The target is a RelE/ParE family toxin from a type II toxin-antitoxin system of Planctomycetota, possibly a single domain of the protein. The starting design is a helical minibinder of 88 residues. Every structure and binding outcome here is computed, and none is measured in an assay.

Target: MAKWKIELKDVGPGRACETVVVEAENLVKAKVHAMRACRRHLPGGDIYLEAEGHYRYLVIYNLDEVGEVQLTCLDARSRGAAQPRQVQESESLT

Starting design: SERMRTRLLVFLVSQERRKYGGDAEKIKENADEIFENLSKQVLKNKLKLTEDLIRRAYEILMEAVPEEEKPAVKALRQIMLEVYRRLN

Predicted structure:
């Protein structure tokens, strides 16, 4: 069992930017939690996550990209606050 | 692109799943109608079906639907394999 940070980015019509922390046994279970969180912002219909990068997913609702989710496994990475500031390119979806 | 083909196939199958409330028995009872609808939509959208595409789409569906609807997804996969054989 591990802690996972789930970051919703610009999800749904409300453009929700939400962060939740959940406990999940593995990535598959963490993705289920992520889809559940996204569903709170997407009325009816089917959603799924499409891989975009390491622990980074596009939220697909019907045929549309309706946001993004970033997962972080906190048991190994959050305590790595000593990690250097990450230079992230904003290349997702472009 | 391959991503867009995957999204389209998932979407088409999901419409049938929702139409029958994710109920495997209703899907089996209406298999002929579902077969005709999916065949029409695949041709209309010029969606080139491959075994790889079908496998990926149904892995996505199995992951995304609740446990009680997984038998429905399996029934829909069997129908899609018939569509694949008809069109290839």
């Amino acid at each position: 069992m591990a802690k996972w940070k789930i970051e919703l980015k610009d999800v749904g019509p409300g453009r929700a930017c939400e962060t939740v922390v959940v406990e999940a046994e593995n990535l598959v279970k963490a993705k289920v939690h992520a889809m559940r969180a996204c569903r709170r912002h997407l009325p009816g219909g089917d959603i799924y996550l499409e891989a975009e990068g390491h622990y980074r997913y596009l939220v697909i609702y019907n045929l549309d990209e309706v946001g993004e989710v970033q997962l972080t496994c906190l048991d190994a990475r959050s305590r790595g606050a000593a990690q250097p500031r990450q230079v992230q390119e904003s290349e997702s979806l472009t | 692109s391959e991503r867009m083909r995957t999204r389209l196939l998932v979407f088409l199958v999901s419409q049938e799943r929702r139409k029958y409330g994710g109920d495997a028995e209703k899907i089996k009872e209406n298999a002929d109608e579902i077969f005709e609808n999916l065949s029409k939509q695949v041709l209309k959208n010029k969606l080139k079906l491959t075994e790889d595409l079908i496998r990926r789409a149904y892995e996505i569906l199995m992951e995304a639907v609740p446990e009680e609807e997984k038998p429905a997804v399996k029934a829909l996969r069997q129908i899609m394999l018939e569509v694949y054989r008809r069109l290839n």

The binder sits on the target through helices 1 and 3. Helix 1 pairs arginines with the target's acidic D46, E50, E52 and E65, and lays V10 and F11 against target Y48, N62 and L63. Helix 3 also reaches Y48, along with K31 and M35 on a target helix. Each candidate carries mutations in the binder and is compared with the reference, the best design so far.

## Candidate 1: S14K and I60R

Binder S14 rests against target D46, and binder I60 against target Y48. What is your call: keep, cut or indifferent?

Prediction: Cut; binding worsens sharply. No reliable pose emerges. Long, charged side chains may not fit these close contacts.

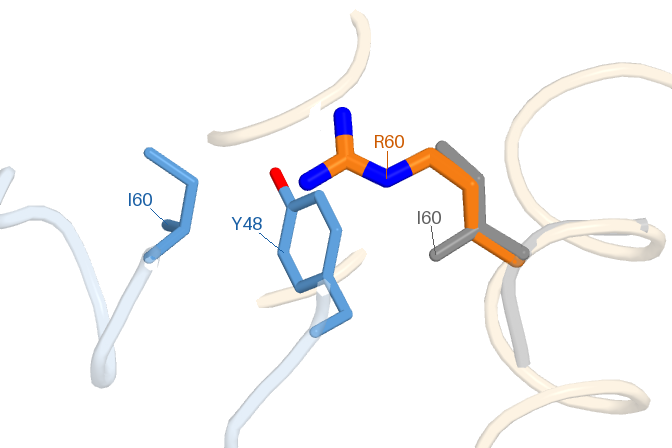
I60R, laid onto the earlier pose, near target Y48 and I60, with the old side chain gray, the new one orange and the target blue. Dashes in these pictures mark polar contacts in a single prediction; the discussion ignores those that don't recur across predictions.

## Candidate 2: R3L and F11Y

Binder R3 forms salt bridges with target E50 and E52, while F11 touches target N62 and L63. Would dropping this candidate mean missing a better binder?

Prediction: No, binding declines steeply, and the binder's placement becomes uncertain. Leucine cannot pair with glutamates, and tyrosine's hydroxyl may find no room or partner.

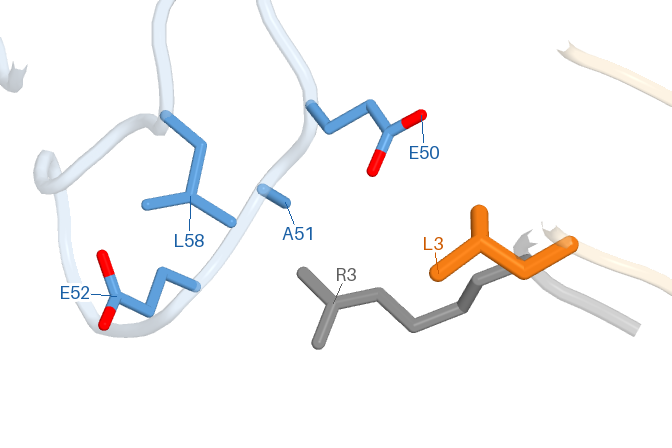
R3L near target E50, A51, E52 and L58.

## Candidate 3: R7H and F11H

Binder R7 pairs with target E50 and E65 and lies against target I60; F11 meets target N62 and L63. Is affinity lost or gained?

Prediction: Much is lost, and no convincing complex forms. Histidine, usually neutral, probably replaces neither arginine's charge and reach nor phenylalanine's nonpolar face.

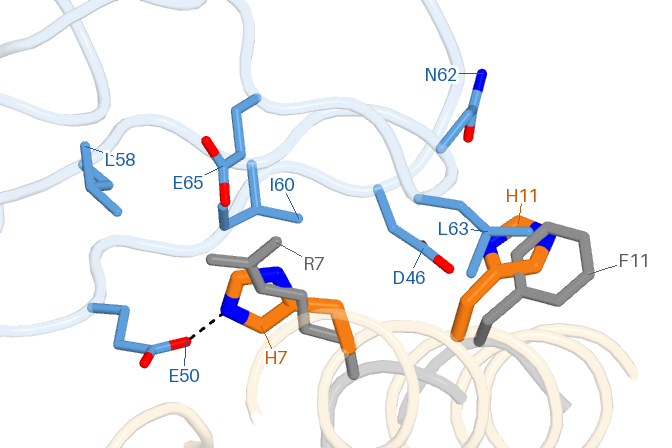
R7H and F11H near target E50, I60, N62, L63 and E65.

## Candidate 4: F11K and R17K

Binder F11 leans on target N62 and L63, and R17 pairs with target D46. Keep, cut or indifferent?

Prediction: Cut; binding worsens. K17 preserves its salt bridge, but K11 touches only L63. Binder R18 gains a salt bridge to D46, while S14 slips off it and binder E69 brings a like charge close. The missing ring is a plausible cause, though not isolated.

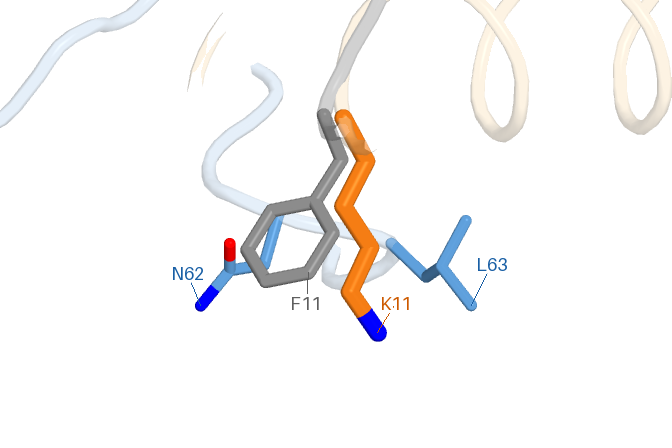
F11K near target N62 and L63.

## Candidate 5: V10I and Q78E

Binder V10 touches target Y48; Q78, in helix 4, has no lasting target contact. If we discard this pair, do we miss a better binder?

Prediction: Yes, it binds better and becomes the reference. I10 stays on Y48, binder A64 now reaches that ring too, and E78 remains off the interface. An extra carbon may improve packing around the tyrosine, but either mutation could contribute.

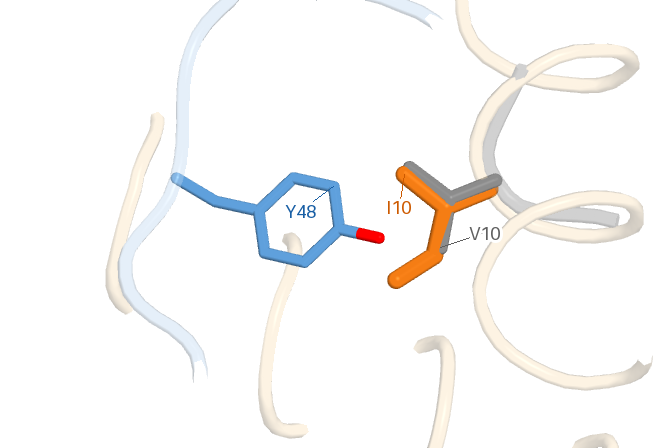
V10I beside target Y48.

## Candidate 6: I60N and E63Q

Binder I60 lies on target Y48, and E63 makes a salt bridge with target K31. Does affinity fall or rise?

Prediction: It falls a long way, leaving no dependable pose. Asparagine, like arginine earlier, is probably too polar a neighbour for the ring, and glutamine also gives up a charge pair.

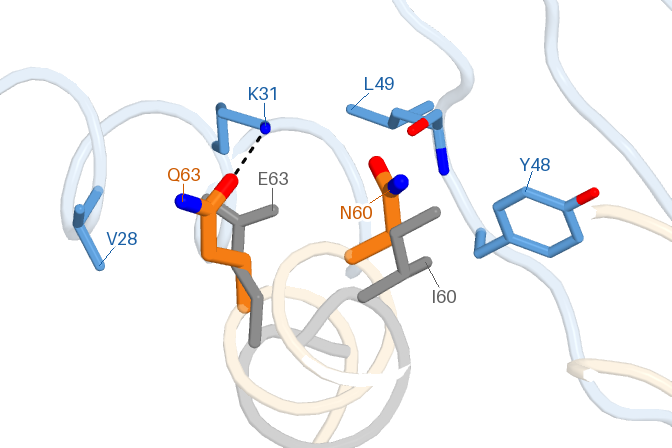
E63Q and I60N near target V28, K31, Y48 and L49.

## Candidate 7: R56Q and A64Q

Binder R56 makes no steady contact. A64 nestles against target M35 and Y48, its backbone hydrogen-bonded to target R39. Would you keep this, cut it or call it even?

Prediction: Cut; binding weakens. Q56 stays clear of the target. Q64 retains M35 and Y48 and adds packing and a hydrogen bond to target L49, but loses the R39 bond. The larger side chain may hold helix 3 less snugly despite touching more.

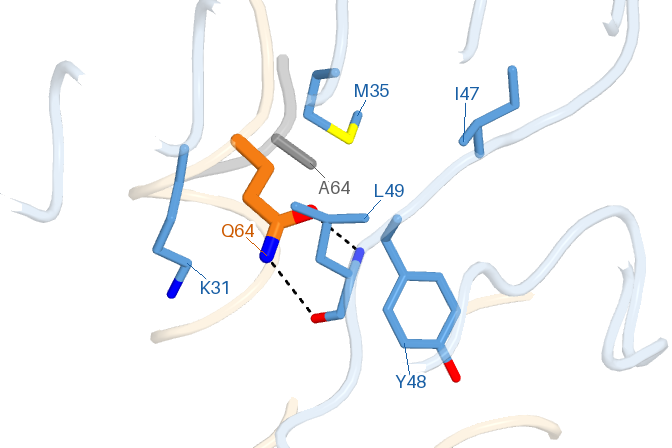
A64Q near target K31, M35, I47, Y48 and L49.

## Candidate 8: I10W and A64E

Binder I10 and A64 both touch target Y48, and A64 also contacts M35 and R39. Would skipping this candidate cost us a better binder?

Prediction: No, binding drops heavily, with no clear docking position. Two enlarged side chains may crowd the tyrosine, and glutamate risks burying a charge.

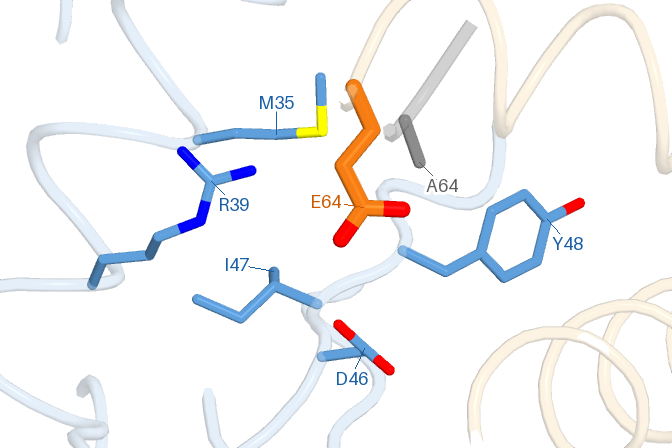
A64E near target M35, R39, D46, I47 and Y48.

## Candidate 9: R7Y and R18T

Binder R7 bridges target E50 and E65, and R18 lies against target D46. Does this variant lose or gain affinity?

Prediction: It loses a great deal and has no settled pose. Removing two positive charges likely spoils the match with this acidic surface.

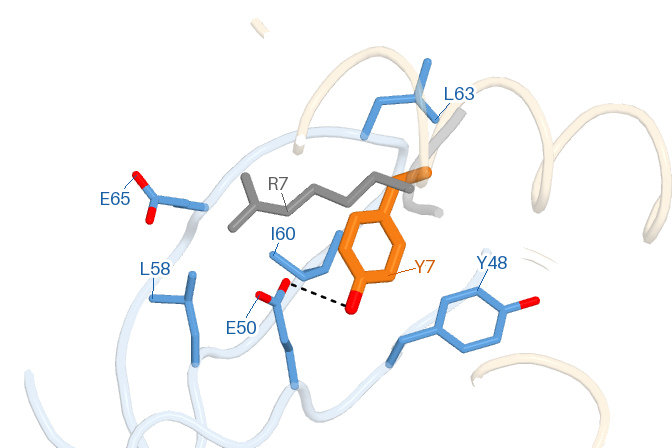
R7Y near target Y48, E50, L58, I60, L63 and E65.

## Candidate 10: R17K and E63I

Binder R17 pairs with target D46, and E63 both touches and pairs with target K31. What is your call: keep, cut or indifferent?

Prediction: Keep; binding improves, making this the reference. K17 holds the salt bridge, while I63 packs against target V28, K31 and V32. Binder R7 trades its packing on E65 for a hydrogen bond to the backbone of target L63. Covering the two valines may be worth more than the lost charge pair, though E63I is not tested alone.

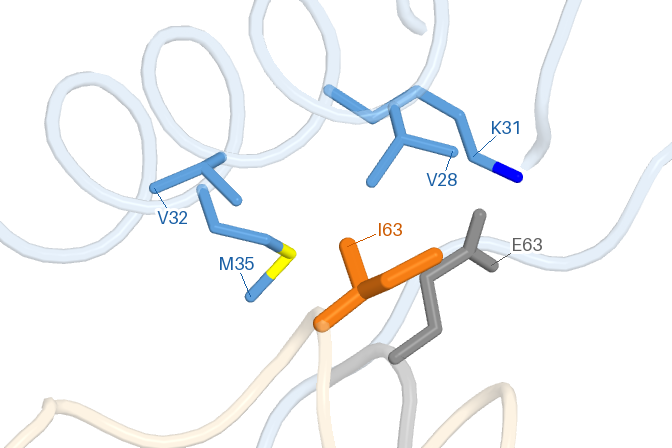
E63I near target V28, K31, V32 and M35.

## Candidate 11: L8R and I63F

Binder L8 only grazes target L63, while binder I63 covers target V28, K31 and V32. Would dropping this pair mean missing a better binder?

Prediction: No, binding declines sharply. R8 settles against L63, F63 exchanges V32 for M35, and binder R7 loses its backbone hydrogen bond. The ring may suit the patch less well than isoleucine, or arginine may disturb the target's loop.

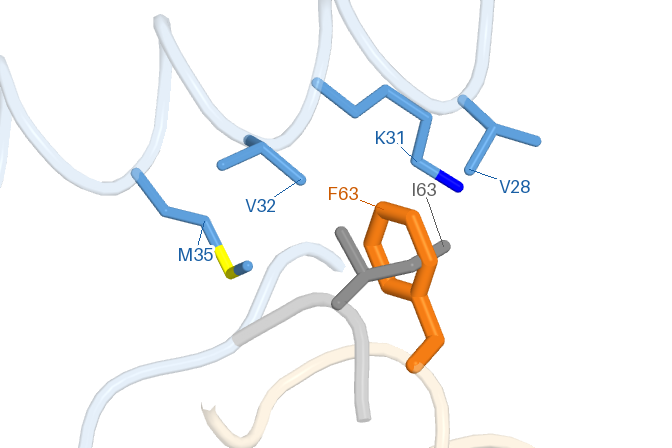
I63F near target V28, K31, V32 and M35.

## Candidate 12: I10M and F11Y

Binder I10 rests on target Y48, and F11 on target N62 and L63. Is affinity lost or gained?

Prediction: Much is lost, and the pose is unreliable. F11Y is shared with candidate 2, casting suspicion on its hydroxyl, although flexible methionine may also pack poorly.

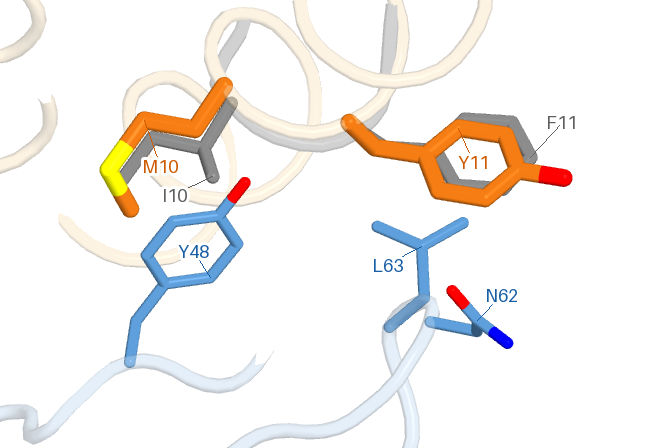
F11Y and I10M near target Y48, N62 and L63.

## Candidate 13: I10M and F11P

The same binder residues change, I10 on target Y48 and F11 on target N62 and L63. Keep, cut or indifferent?

Prediction: Cut; binding worsens greatly, with no credible complex. Proline removes the aromatic ring and probably disrupts helix 1, so this says little about methionine.

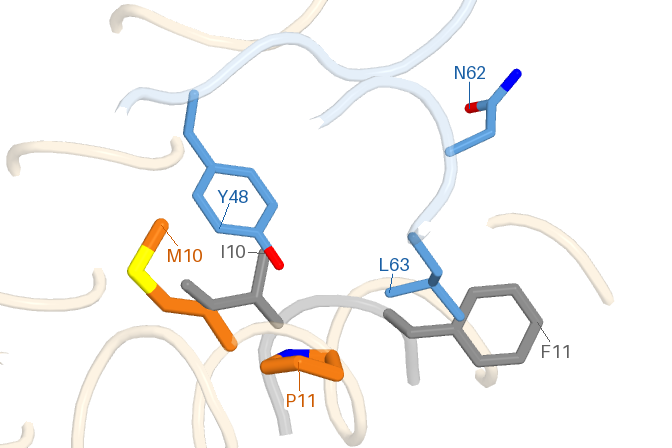
F11P and I10M near target Y48, N62 and L63.

## Candidate 14: L8R and F11Y

Binder L8 brushes target L63, and F11 packs against both it and target N62. If we set this pair aside, do we miss a better binder?

Prediction: No, binding falls steeply and the placement is uncertain. Tyrosine has now fared badly alongside three different mutations, suggesting that this loop prefers a purely nonpolar ring.

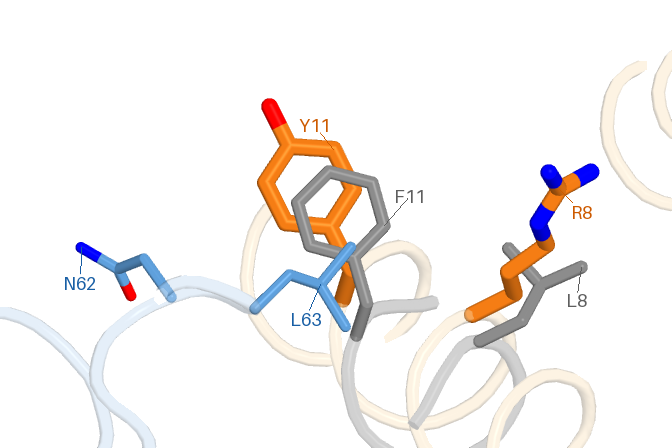
F11Y and L8R near target N62 and L63.

## Candidate 15: I63D and A64P

Binder I63 touches target V28, K31 and V32; A64 contacts target M35, Y48 and R39. Does affinity fall or rise?

Prediction: It falls sharply, with no trustworthy pose. Aspartate is likely a poor cover for valines, and proline may distort helix 3.

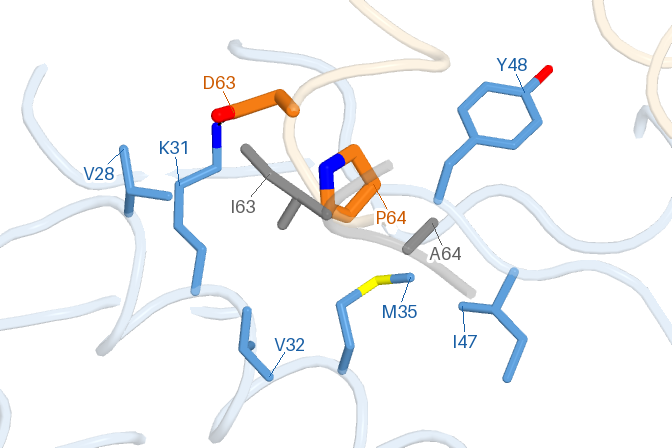
I63D and A64P near target V28, K31, V32, M35, I47 and Y48.

## Candidate 16: R7N and R18N

Binder R7 pairs with target E50 and E65, and R18 with target D46. They also hydrogen-bond to the target backbone, at L63 and G44 respectively. Keep, cut or indifferent?

Prediction: Cut; binding is far weaker and no firm pose appears. Asparagine can hydrogen-bond, but as in candidate 9, the lost charge and reach probably matter more.

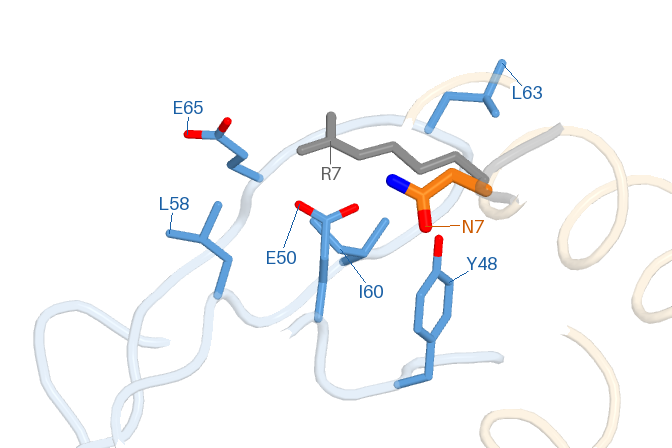
R7N, laid onto the earlier pose, near target E50, I60, L63 and E65.

## Candidate 17: T6M and R77Y

Binder T6 just skims target Y48, and R77, in helix 4, makes no lasting contact. Would dropping this candidate mean missing a better binder?

Prediction: Yes, it binds better and becomes the reference. M6 still only skims Y48 and Y77 stays off the interface, though binder R7 now packs against target L63. These contacts do not really explain the gain.

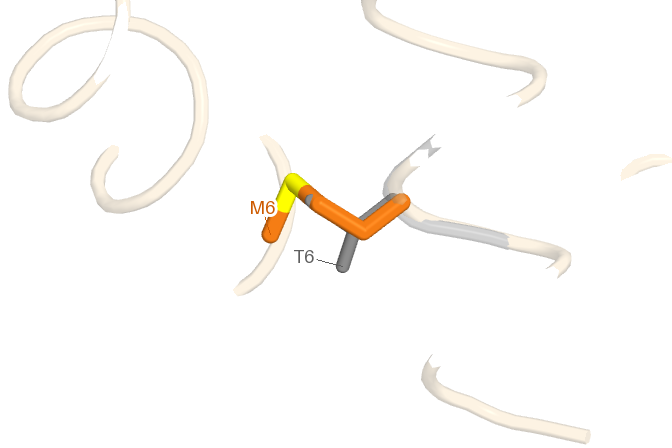
T6M, with no target residue close enough to be drawn.

## The resulting design

Candidate 17 is the best overall, carrying T6M, V10I, R17K, E63I, R77Y and Q78E. It has a confidently modelled interface and is predicted to bind far better than the starting design.

Final design: SERMRMRLLIFLVSQEKRKYGGDAEKIKENADEIFENLSKQVLKNKLKLTEDLIRRAYEILMIAVPEEEKPAVKALYEIMLEVYRRLN

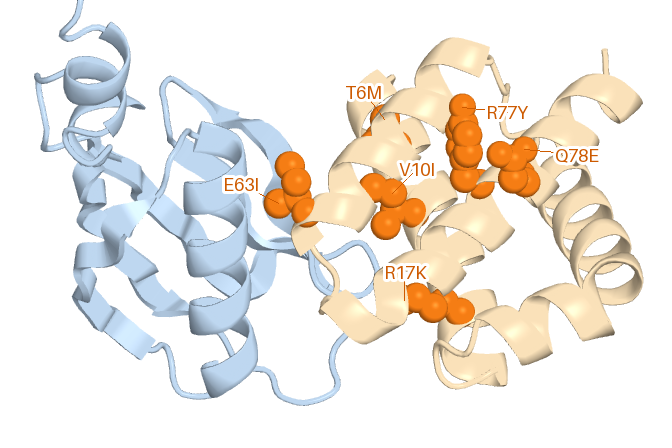
The final complex, with the target pale blue, the binder pale orange and side chains that differ from the start as orange spheres.

## What this target wants

The predictions favor long, positive side chains along helix 1: binder R3 and R7 for target E50, E52 and E65, and K17 and R18 for target D46, with small S14 nearby.

They also favor well-fitted nonpolar residues. Binder I10 and I60 pack on target Y48, F11 on the loop at target N62 and L63, and I63 on target V28, K31 and V32. Little A64 fits against target M35 and Y48 while its backbone bonds to R39.

Because the mutations come in pairs, individual effects remain inferences. Even so, the predictions argue against replacing F11 or the arginines at 3, 7 and 18, putting polar residues at binder 60, enlarging A64, or introducing proline into either contact helix.